Side-chain recognition between an antibody Fv and endolysin

The target is endolysin: MKINQNGLDLLKRFEGVRLKPYLCPAGIATISIGCTYYPDGTKVRMTDPEISPARATEIFLNVLKHYESSVDSFTRDDITQNQFDALVSLSYNIGTGALKKSTLLKKVNADPNDKFIESQFLIWNKVNGVPVKGLTLRRQAESKLYFS

The starting Fv, numbered sequentially along each chain, is: VH: QVQLQQSDAELVKPGASVKISCKASGYTSTSFQAHWVKQKPEQGLEWIGYILAAIDATKYNEKFKGKATLTADKSSSTAYMQLNSLTSEDSAVYFCKMKRSEYWGQGTTLTVSS VL: DIVMTQSQKFMSTSLGNRVSVTCKASQNIGSYLAWFQQKPGQSPKTLIYSASKRASGVPDRFTGSGSGTDFTLTINNVQSEDLAEYFCQQTNSAPRTFGGGTKLEIK

Predicted structure:
């Protein structure tokens, strides 16, 4: 199962798109939507030229393959496209390992219509124990996509 | 495209155990999901349970808890169902089905006879 | 457990006709319903998943509709190879129960 336009738009909205190399908070050269490597496996360098929007999308879709594959393998056989896209967006931010162990995933697999799934998205909104507005807004948007 | 091959028909005595296999080709060994279904002659279908190999999760129909045990070998892309303490009520055709596969396994006929 | 009811056990039709097989759930299952075809002496084949999505390789003449508790499999332009039994299954929650089946005969 692969992410479609609804999920891509959500990720672009919250991750941002950068056409020039930049340093992430960890000091790693980054481009496109949080990517530190190109599809051929070479590292991003701060001296690399500006890329086109089309190339940025290509790099991003390559990075996404890991998250798509993981979410697909963790979930029941019949989740909707919007549910899949929401879970990929969340997993891109919190990591596949965190999703794998989450109560959210357990509830999705047990009953994908469980109303408490919304609150299980919303709990992933903290940095060092403190709620962050940007994460809360993202979790709300992801939950809205999941239920749409 | 996923292809499913189940183990051969079994003729066994009451009280025995059997282990039915379902080998998938075209599936990654780390991500497959297998569902098991029972069908008695001239009767409907009963869902037994599933195994999600990637997260080591199983779910059973309560009717089959203690009767069926679902396992998987990720390296060989093979799912297994063990049926214990067999009685004549366990005589049926057993099918495996993989996640989103159009096709089911060919079925394994189990006959429990004294 | 969620009871799945297929009220018509037998249906008979002619080549080229349109038939509808119905399935009712004892509670709301959203769109988490599948349809299967089983020909005599064969294993089941998935026709429809998520109430309305055709499985790969399934002809366009098979369509699924409905949500909540009432679901329909429609077969347009019935062909001789459509002689089979048709089952619904709810996939919302365990146990994933099946309907009793509807046998389609072709005159």
């Amino acid at each position: 199962m692969k992410i479609n336009q609804n999920g891509l738009d959500l990720l672009k909205r919250f991750e941002g798109v950068r056409l020039k190399p930049y340093l992430c908070p960890a000091g790693i050269a980054t481009i496109s939507i949080g990517c530190t490597y190109y599809p051929d496996g070479t590292k991003v360098r701060m001296t690399d030229p500006e890329i086109s929007p089309a190339r940025a999308t290509e790099i991003f879709l390559n990075v996404l393959k890991h998250y798509e594959s993981s979410v697909d393998s963790f979930t029941r056989d019949d989740i909707t496209q919007n549910q899949f896209d929401a879970l990929v967006s969340l997993s891109y931010n919190i990591g596949t390992g965190a999703l794998k162990k989450s109560t959210l995933l357990k509830k999705v697999n047990a009953d994908p219509n469980d109303k408490f799934i919304e609150s299980q998205f919303l709990i992933w909104n903290k940095v060092n124990g403190v709620p962050v507005k940007g994460l809360t807004l993202r979790r709300q948007a992801e939950s809205k996509l999941y239920f749409s | 495209q996923v292809q499913l091959q189940q183990s051969d028909a079994e003729l066994v005595k009451p009280g025995a155990s059997v282990k039915i296999s379902c080998k998938a080709s075209g599936y990654t060994s780390t991500s497959f999901q297998a569902h098991w279904v029972k069908q008695k002659p001239e009767q409907g279908l009963e869902w037994i349970g599933y195994i999600l190999a990637a997260i080591d999760a199983t779910k059973y129909n309560e009717k089959f808890k203690g009767k069926a045990t679902l396992t998987a070998d990720k390296s060989s892309s093979t799912a297994y169902m063990q049926l214990n303490s067999l009685t004549s009520e366990d005589s049926a055709v057993y099918f495996c089905k993989m996640k989103r596969s159009e096709y089911w396994g060919q079925g394994t006929t189990l006959t429990v006879s004294s | 457990d969620i009871v799945m009811t297929q009220s018509q056990k037998f249906m008979s039709t002619s080549l080229g006709n349109r038939v509808s097989v119905t399935c009712k759930a004892s509670q709301n299952i959203g769109s988490y319903l599948a349809w299967f075809q089983q020909k005599p002496g064969q294993s089941p084949k998935t026709l429809i998943y998520s109430a309305s999505k055709r499985a790969s390789g399934v002809p366009d003449r098979f369509t699924g509709s409905g949500s909540g508790t009432d679901f329909t499999l429609t077969i347009n332009n019935v062909q001789s190879e459509d002689l089979a039994e048709y089952f619904c299954q709810q996939t919302n929650s365990a146990p994933r129960t099946f309907g009793g089946g509807t046998k389609l005969e072709i005159k």

All structures and binding outcomes here are predictions, with no experimental measurements behind them.

1. The first mutant changes heavy-chain leucine 52 to glutamate and light-chain tyrosine 32 to lysine. The predicted verdict is a severely impaired binder relative to the starting design, which remains the baseline. Leu52, in CDR-H2, only grazes target Ser73, Phe74, Thr75 and Asn109, whereas Tyr32, in CDR-L1, rests against target Asp78, Pro112 and Asn113 and hydrogen-bonds to Gln83. The mutant cannot be placed reliably on the target, so its contacts are unknown. Losing the ring or introducing either charge could be responsible.

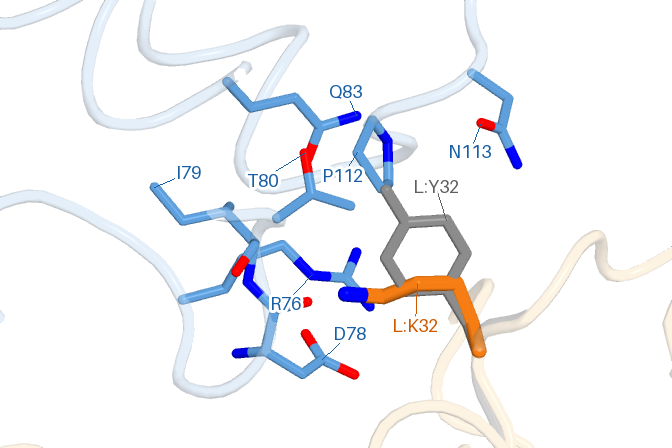
Light-chain tyrosine 32 to lysine is overlaid on the baseline pose near target Asp78, Gln83, Pro112 and Asn113, with the old side chain gray, the new orange and the target blue. These views use one predicted model apiece and draw its polar contacts as dashes; the text goes by what most predictions agree on, which may be fewer bonds.

2. Changing heavy-chain leucine 52 to tyrosine and heavy-chain arginine 100 to alanine leaves predicted binding about as it is, and the baseline stands. Tyr52 settles against target Asn109. In CDR-H3, Ala100 gives up arginine's salt bridge to target Asp72 and hydrogen bond to the Asp77 backbone. Light-chain Arg96 trades its salt bridge with target Asp77 for a bond to the Asn109 backbone. Either Arg100 contributes little, or the gains offset its loss.

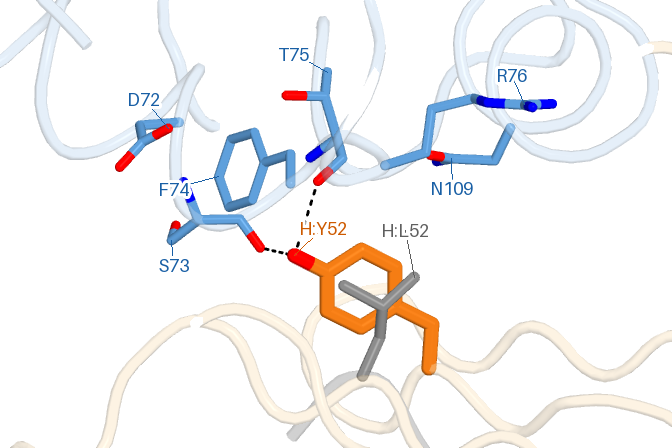
Heavy-chain leucine 52 to tyrosine is shown with target Ser73, Phe74, Thr75 and Asn109.

3. This mutant combines heavy-chain glutamate 102 to glutamine with light-chain proline 95 to threonine. Of the two designs, the better predicted binder is the baseline. Neither position, in CDR-H3 and CDR-L3 respectively, holds a steady target contact before or after, and light-chain Tyr32 even gains a hydrogen bond to target Asn113. The contacts do not explain the decline; altered loop shape is one possibility.

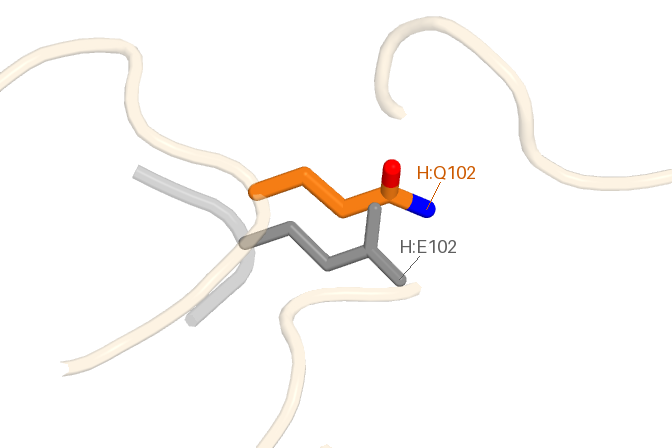
Heavy-chain glutamate 102 to glutamine is shown, with no target residue near enough to draw.

4. Where heavy-chain leucine 52 goes to valine and heavy-chain lysine 99 to serine, predicted affinity falls steeply. Lys99, in CDR-H3, forms a salt bridge with target Asp72 and hydrogen-bonds to the Asp72 and Thr75 backbones. The short, neutral serine keeps only the packing against target Asp77, and light-chain Arg96 loses its salt bridge to that residue. Val52, like leucine, merely brushes the target, so losing the lysine is the likelier cause, although it is not tested alone.

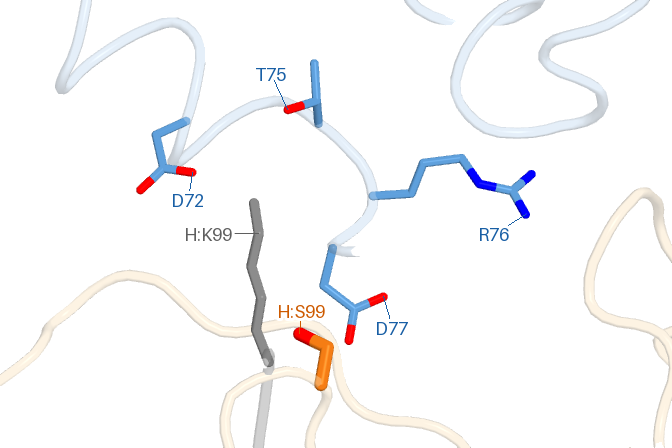
Heavy-chain lysine 99 to serine appears beside target Asp72, Thr75, Arg76 and Asp77.

5. For heavy-chain leucine 52 to histidine, the predicted verdict is an improved binder, which becomes the baseline. Where leucine made glancing contacts, histidine lies against target Phe74 and hydrogen-bonds to its backbone. A compact ring bearing polar nitrogens seems to suit a site that offers both an aromatic surface and exposed backbone.

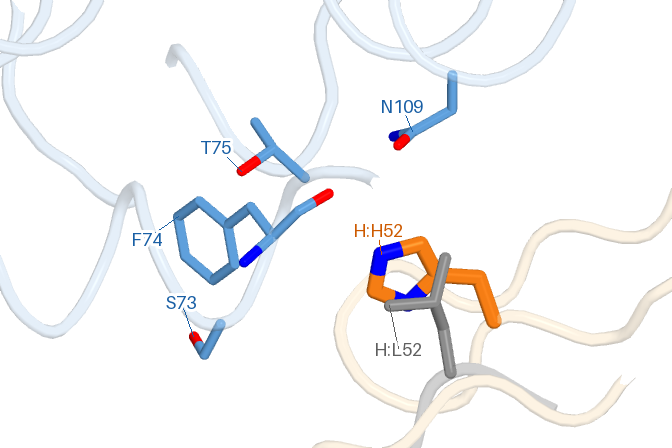
Heavy-chain leucine 52 to histidine is shown with target Ser73, Phe74, Thr75 and Asn109.

6. Changing light-chain tyrosine 49 to phenylalanine leaves computed binding essentially unchanged, and the edit is not kept. This framework tyrosine skims target Asp77, while phenylalanine makes no lasting contact. The hydroxyl appears to add little.

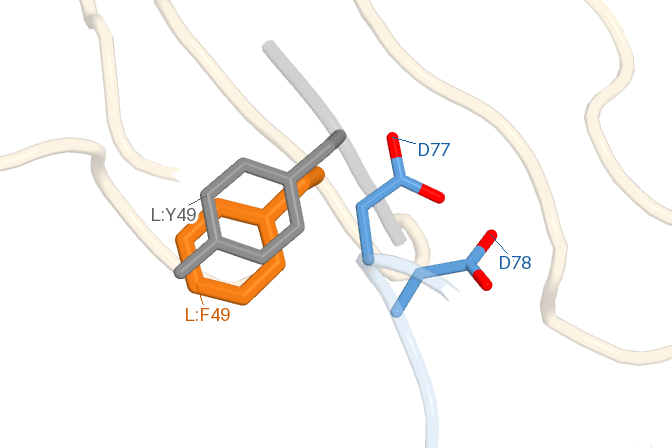
Light-chain tyrosine 49 to phenylalanine appears near target Asp77 and Asp78.

7. Between the baseline and a mutant carrying heavy-chain alanine 54 to valine and light-chain alanine 94 to valine, the better predicted binder is the mutant, and both edits carry forward. Each alanine scarcely reaches the target. Val54, in CDR-H2, now presses on target Phe74, and Val94, in CDR-L3, on target Ala110. Heavy-chain Tyr50 also gains packing against target Ala110, while new hydrogen bonds join the heavy-chain Thr30 backbone to target Ser73 and light-chain Thr91 to target Arg76. The larger nonpolar groups probably fill gaps, but their separate contributions are unknown.

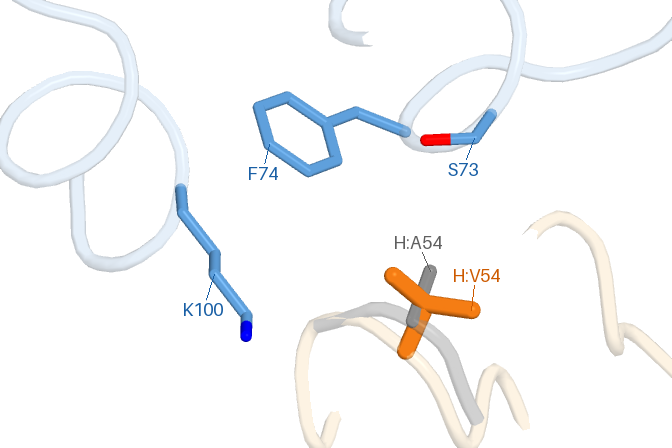
Heavy-chain alanine 54 to valine is shown with target Ser73, Phe74 and Lys100.

8. With light-chain asparagine 92 to tryptophan and light-chain arginine 96 to lysine, both in CDR-L3, modelled affinity drops. Trp92 leans on target Asn113 without asparagine's hydrogen bond. Lys96 loses arginine's bond to the target Asn109 backbone, yet still holds a positive charge near target Arg76. Light-chain Thr91 also loses a bond to Arg76. Added packing, including that of light-chain Tyr32 on target Asn113, apparently fails to repay these polar losses.

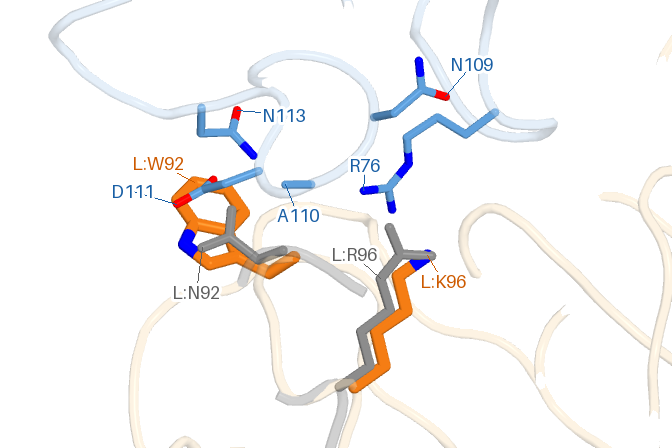
Light-chain asparagine 92 to tryptophan and arginine 96 to lysine appear with target Arg76, Asn109 and Asn113.

9. For heavy-chain isoleucine 55 to arginine with heavy-chain aspartate 56 to tyrosine, the predicted verdict is a greatly impaired binder. In the baseline's CDR-H2, Ile55 sits against target Phe74 and Leu105, while Asp56 only grazes target Lys106. No dependable pose emerges for the mutant. A charge forced onto a hydrophobic patch is a plausible cause, though the bulky tyrosine may contribute.

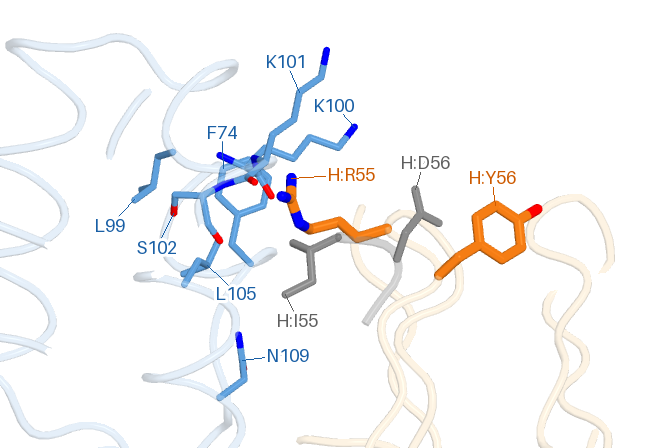
Heavy-chain isoleucine 55 to arginine and aspartate 56 to tyrosine are overlaid on the baseline pose near target Phe74, Lys100 and Leu105.

10. Changing heavy-chain isoleucine 55 to valine weakens predicted binding. Valine still meets target Phe74 and Leu105, but with one carbon fewer it may fill the space less snugly. Elsewhere, light-chain Thr91 again loses a hydrogen bond to target Arg76.

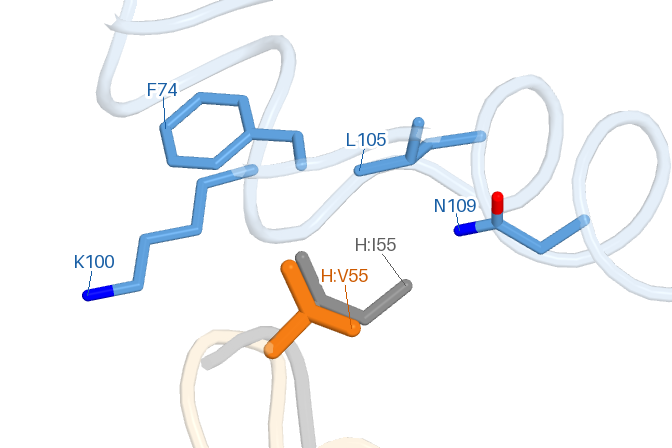
Heavy-chain isoleucine 55 to valine is shown with target Phe74, Lys100, Leu105 and Asn109.

11. This mutant changes heavy-chain histidine 52 to asparagine. Of the two designs, the baseline is expected to bind better. His52 at this stage bonds to the backbones of target Ser73 and Phe74 and packs against Phe74; asparagine keeps only the Ser73 bond. Heavy-chain Tyr50 also loses its hold on target Asn109 and Ala110. New contacts from heavy-chain Val54 to target Ser73 and Lys100, and a salt bridge from heavy-chain Lys99 to target Asp72, do not compensate. Histidine's ring thus seems to matter along with its polarity.

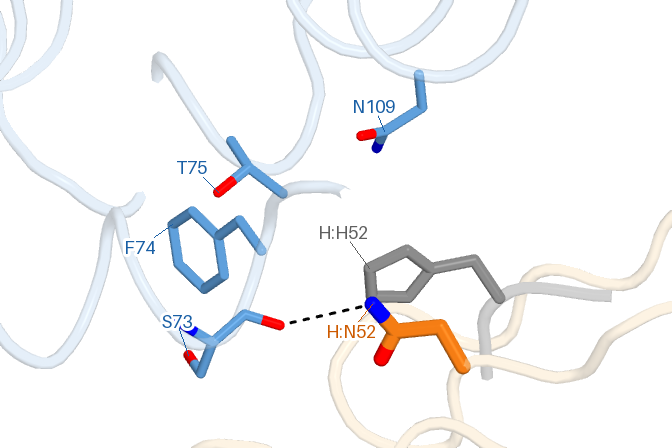
Heavy-chain histidine 52 to asparagine appears beside target Ser73, Phe74, Thr75 and Asn109.

12. Where heavy-chain histidine 52 goes to lysine and light-chain tyrosine 32 to tryptophan, predicted affinity plunges. The edits replace both the histidine that engages target Ser73 and Phe74 and the tyrosine that contacts target Asp78, Gln83 and Pro112. The mutant's placement is too uncertain to assign contacts. Lysine lacks a ring, and tryptophan is bulkier than tyrosine and lacks its hydroxyl, so either could be at fault.

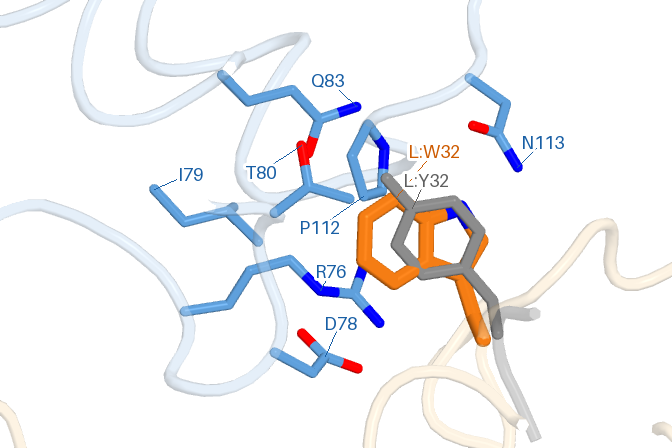
Light-chain tyrosine 32 to tryptophan is shown with target Asp78, Gln83, Pro112 and Asn113.

13. For heavy-chain glutamine 33 to phenylalanine with heavy-chain alanine 57 to aspartate, the computed verdict is an improved binder, and it becomes the baseline. In CDR-H1, Gln33 hardly meets target Arg76 and Asn109, whereas Phe33 packs against both and against Thr75. In CDR-H2, Asp57 turns a marginal contact with target Lys106 into close packing, though no salt bridge is seen. Heavy-chain Lys59 loses its packing against target Ala110. The broad ring, the complementary charge or both may account for the gain.

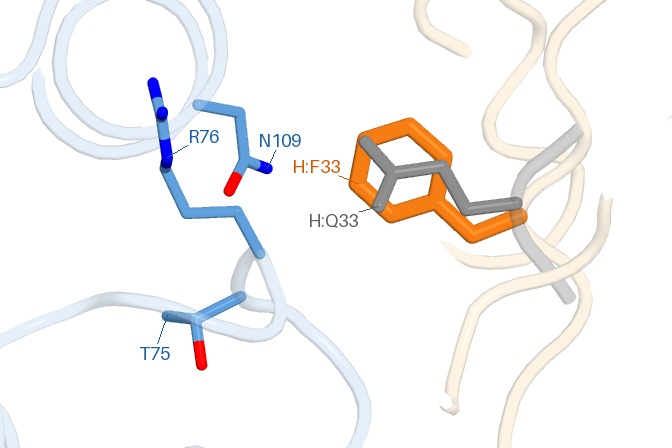
Heavy-chain glutamine 33 to phenylalanine appears with target Thr75, Arg76 and Asn109.

14. Changing heavy-chain valine 54 to isoleucine leaves predicted binding much the same, so valine stays. Both residues rest on target Phe74, and the extra carbon finds no new partner.

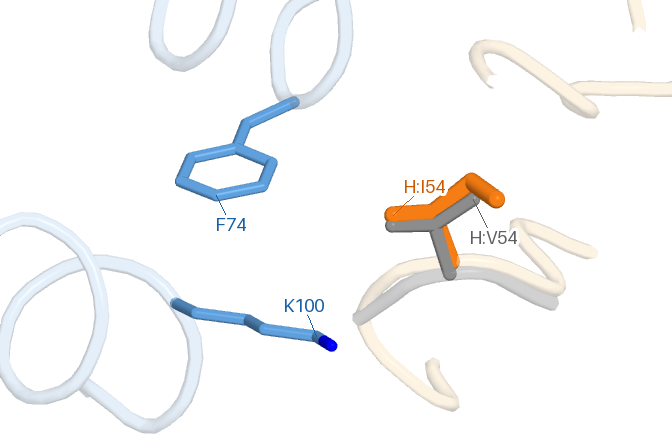
Heavy-chain valine 54 to isoleucine is shown beside target Phe74 and Lys100.

15. Between the baseline and a mutant carrying heavy-chain serine 31 to alanine and light-chain serine 93 to tryptophan, neither is clearly the better predicted binder, and the baseline is retained. Ala31, in CDR-H1, touches target Ser73 as serine does. In CDR-L3, Trp93 replaces faint contacts to target Ala110 and Asp111 with packing on Asp111 and Asp114, and light-chain Tyr32 gains contact with target Asn113. Laying a large ring over acidic residues may bring little net benefit.

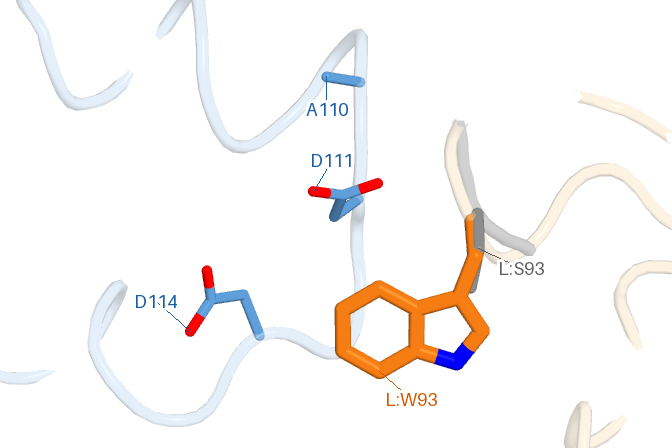
Light-chain serine 93 to tryptophan appears with target Ala110, Asp111 and Asp114.

The best design is mutant 13, predicted to bind far better than the start. It carries the new heavy-chain residues Phe33, His52, Val54 and Asp57, together with light-chain Val94, and its interface is modelled with confidence.

Its sequence is: VH: QVQLQQSDAELVKPGASVKISCKASGYTSTSFFAHWVKQKPEQGLEWIGYIHAVIDDTKYNEKFKGKATLTADKSSSTAYMQLNSLTSEDSAVYFCKMKRSEYWGQGTTLTVSS VL: DIVMTQSQKFMSTSLGNRVSVTCKASQNIGSYLAWFQQKPGQSPKTLIYSASKRASGVPDRFTGSGSGTDFTLTINNVQSEDLAEYFCQQTNSVPRTFGGGTKLEIK

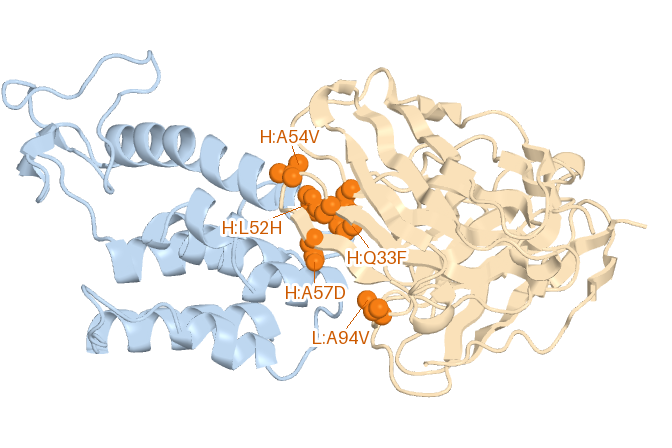
The whole final complex shows endolysin in pale blue and the Fv in pale orange, with side chains that differ from the start as orange spheres.

Against this target, the predictions favor close packing around target Phe74: a polar ring at heavy-chain 52 that also bonds to backbone, valine or isoleucine at heavy-chain 54, and isoleucine at heavy-chain 55. They also favor heavy-chain Phe33 against target Thr75, Arg76 and Asn109, heavy-chain Asp57 beside target Lys106, and light-chain Val94 on target Ala110, although these three, like Val54, arrive only in paired edits.

The favored designs keep their polar anchors: heavy-chain Lys99 to the target Asp72 and Thr75 backbones, light-chain Tyr32 to target Gln83, light-chain Thr91 to target Arg76 and Asp78, light-chain Asn92 to target Asn113, and light-chain Arg96 to the target Asn109 and Ala110 backbones. The predictions disfavor shortening heavy-chain Ile55 or replacing His52 with asparagine. Less certainly, because the edits are paired, they also disfavor glutamate or lysine at heavy-chain 52, arginine at heavy-chain 55, trading hydrogen bonds for bulk, and altering heavy-chain Glu102 and light-chain Pro95, even though neither has a steady contact with the target.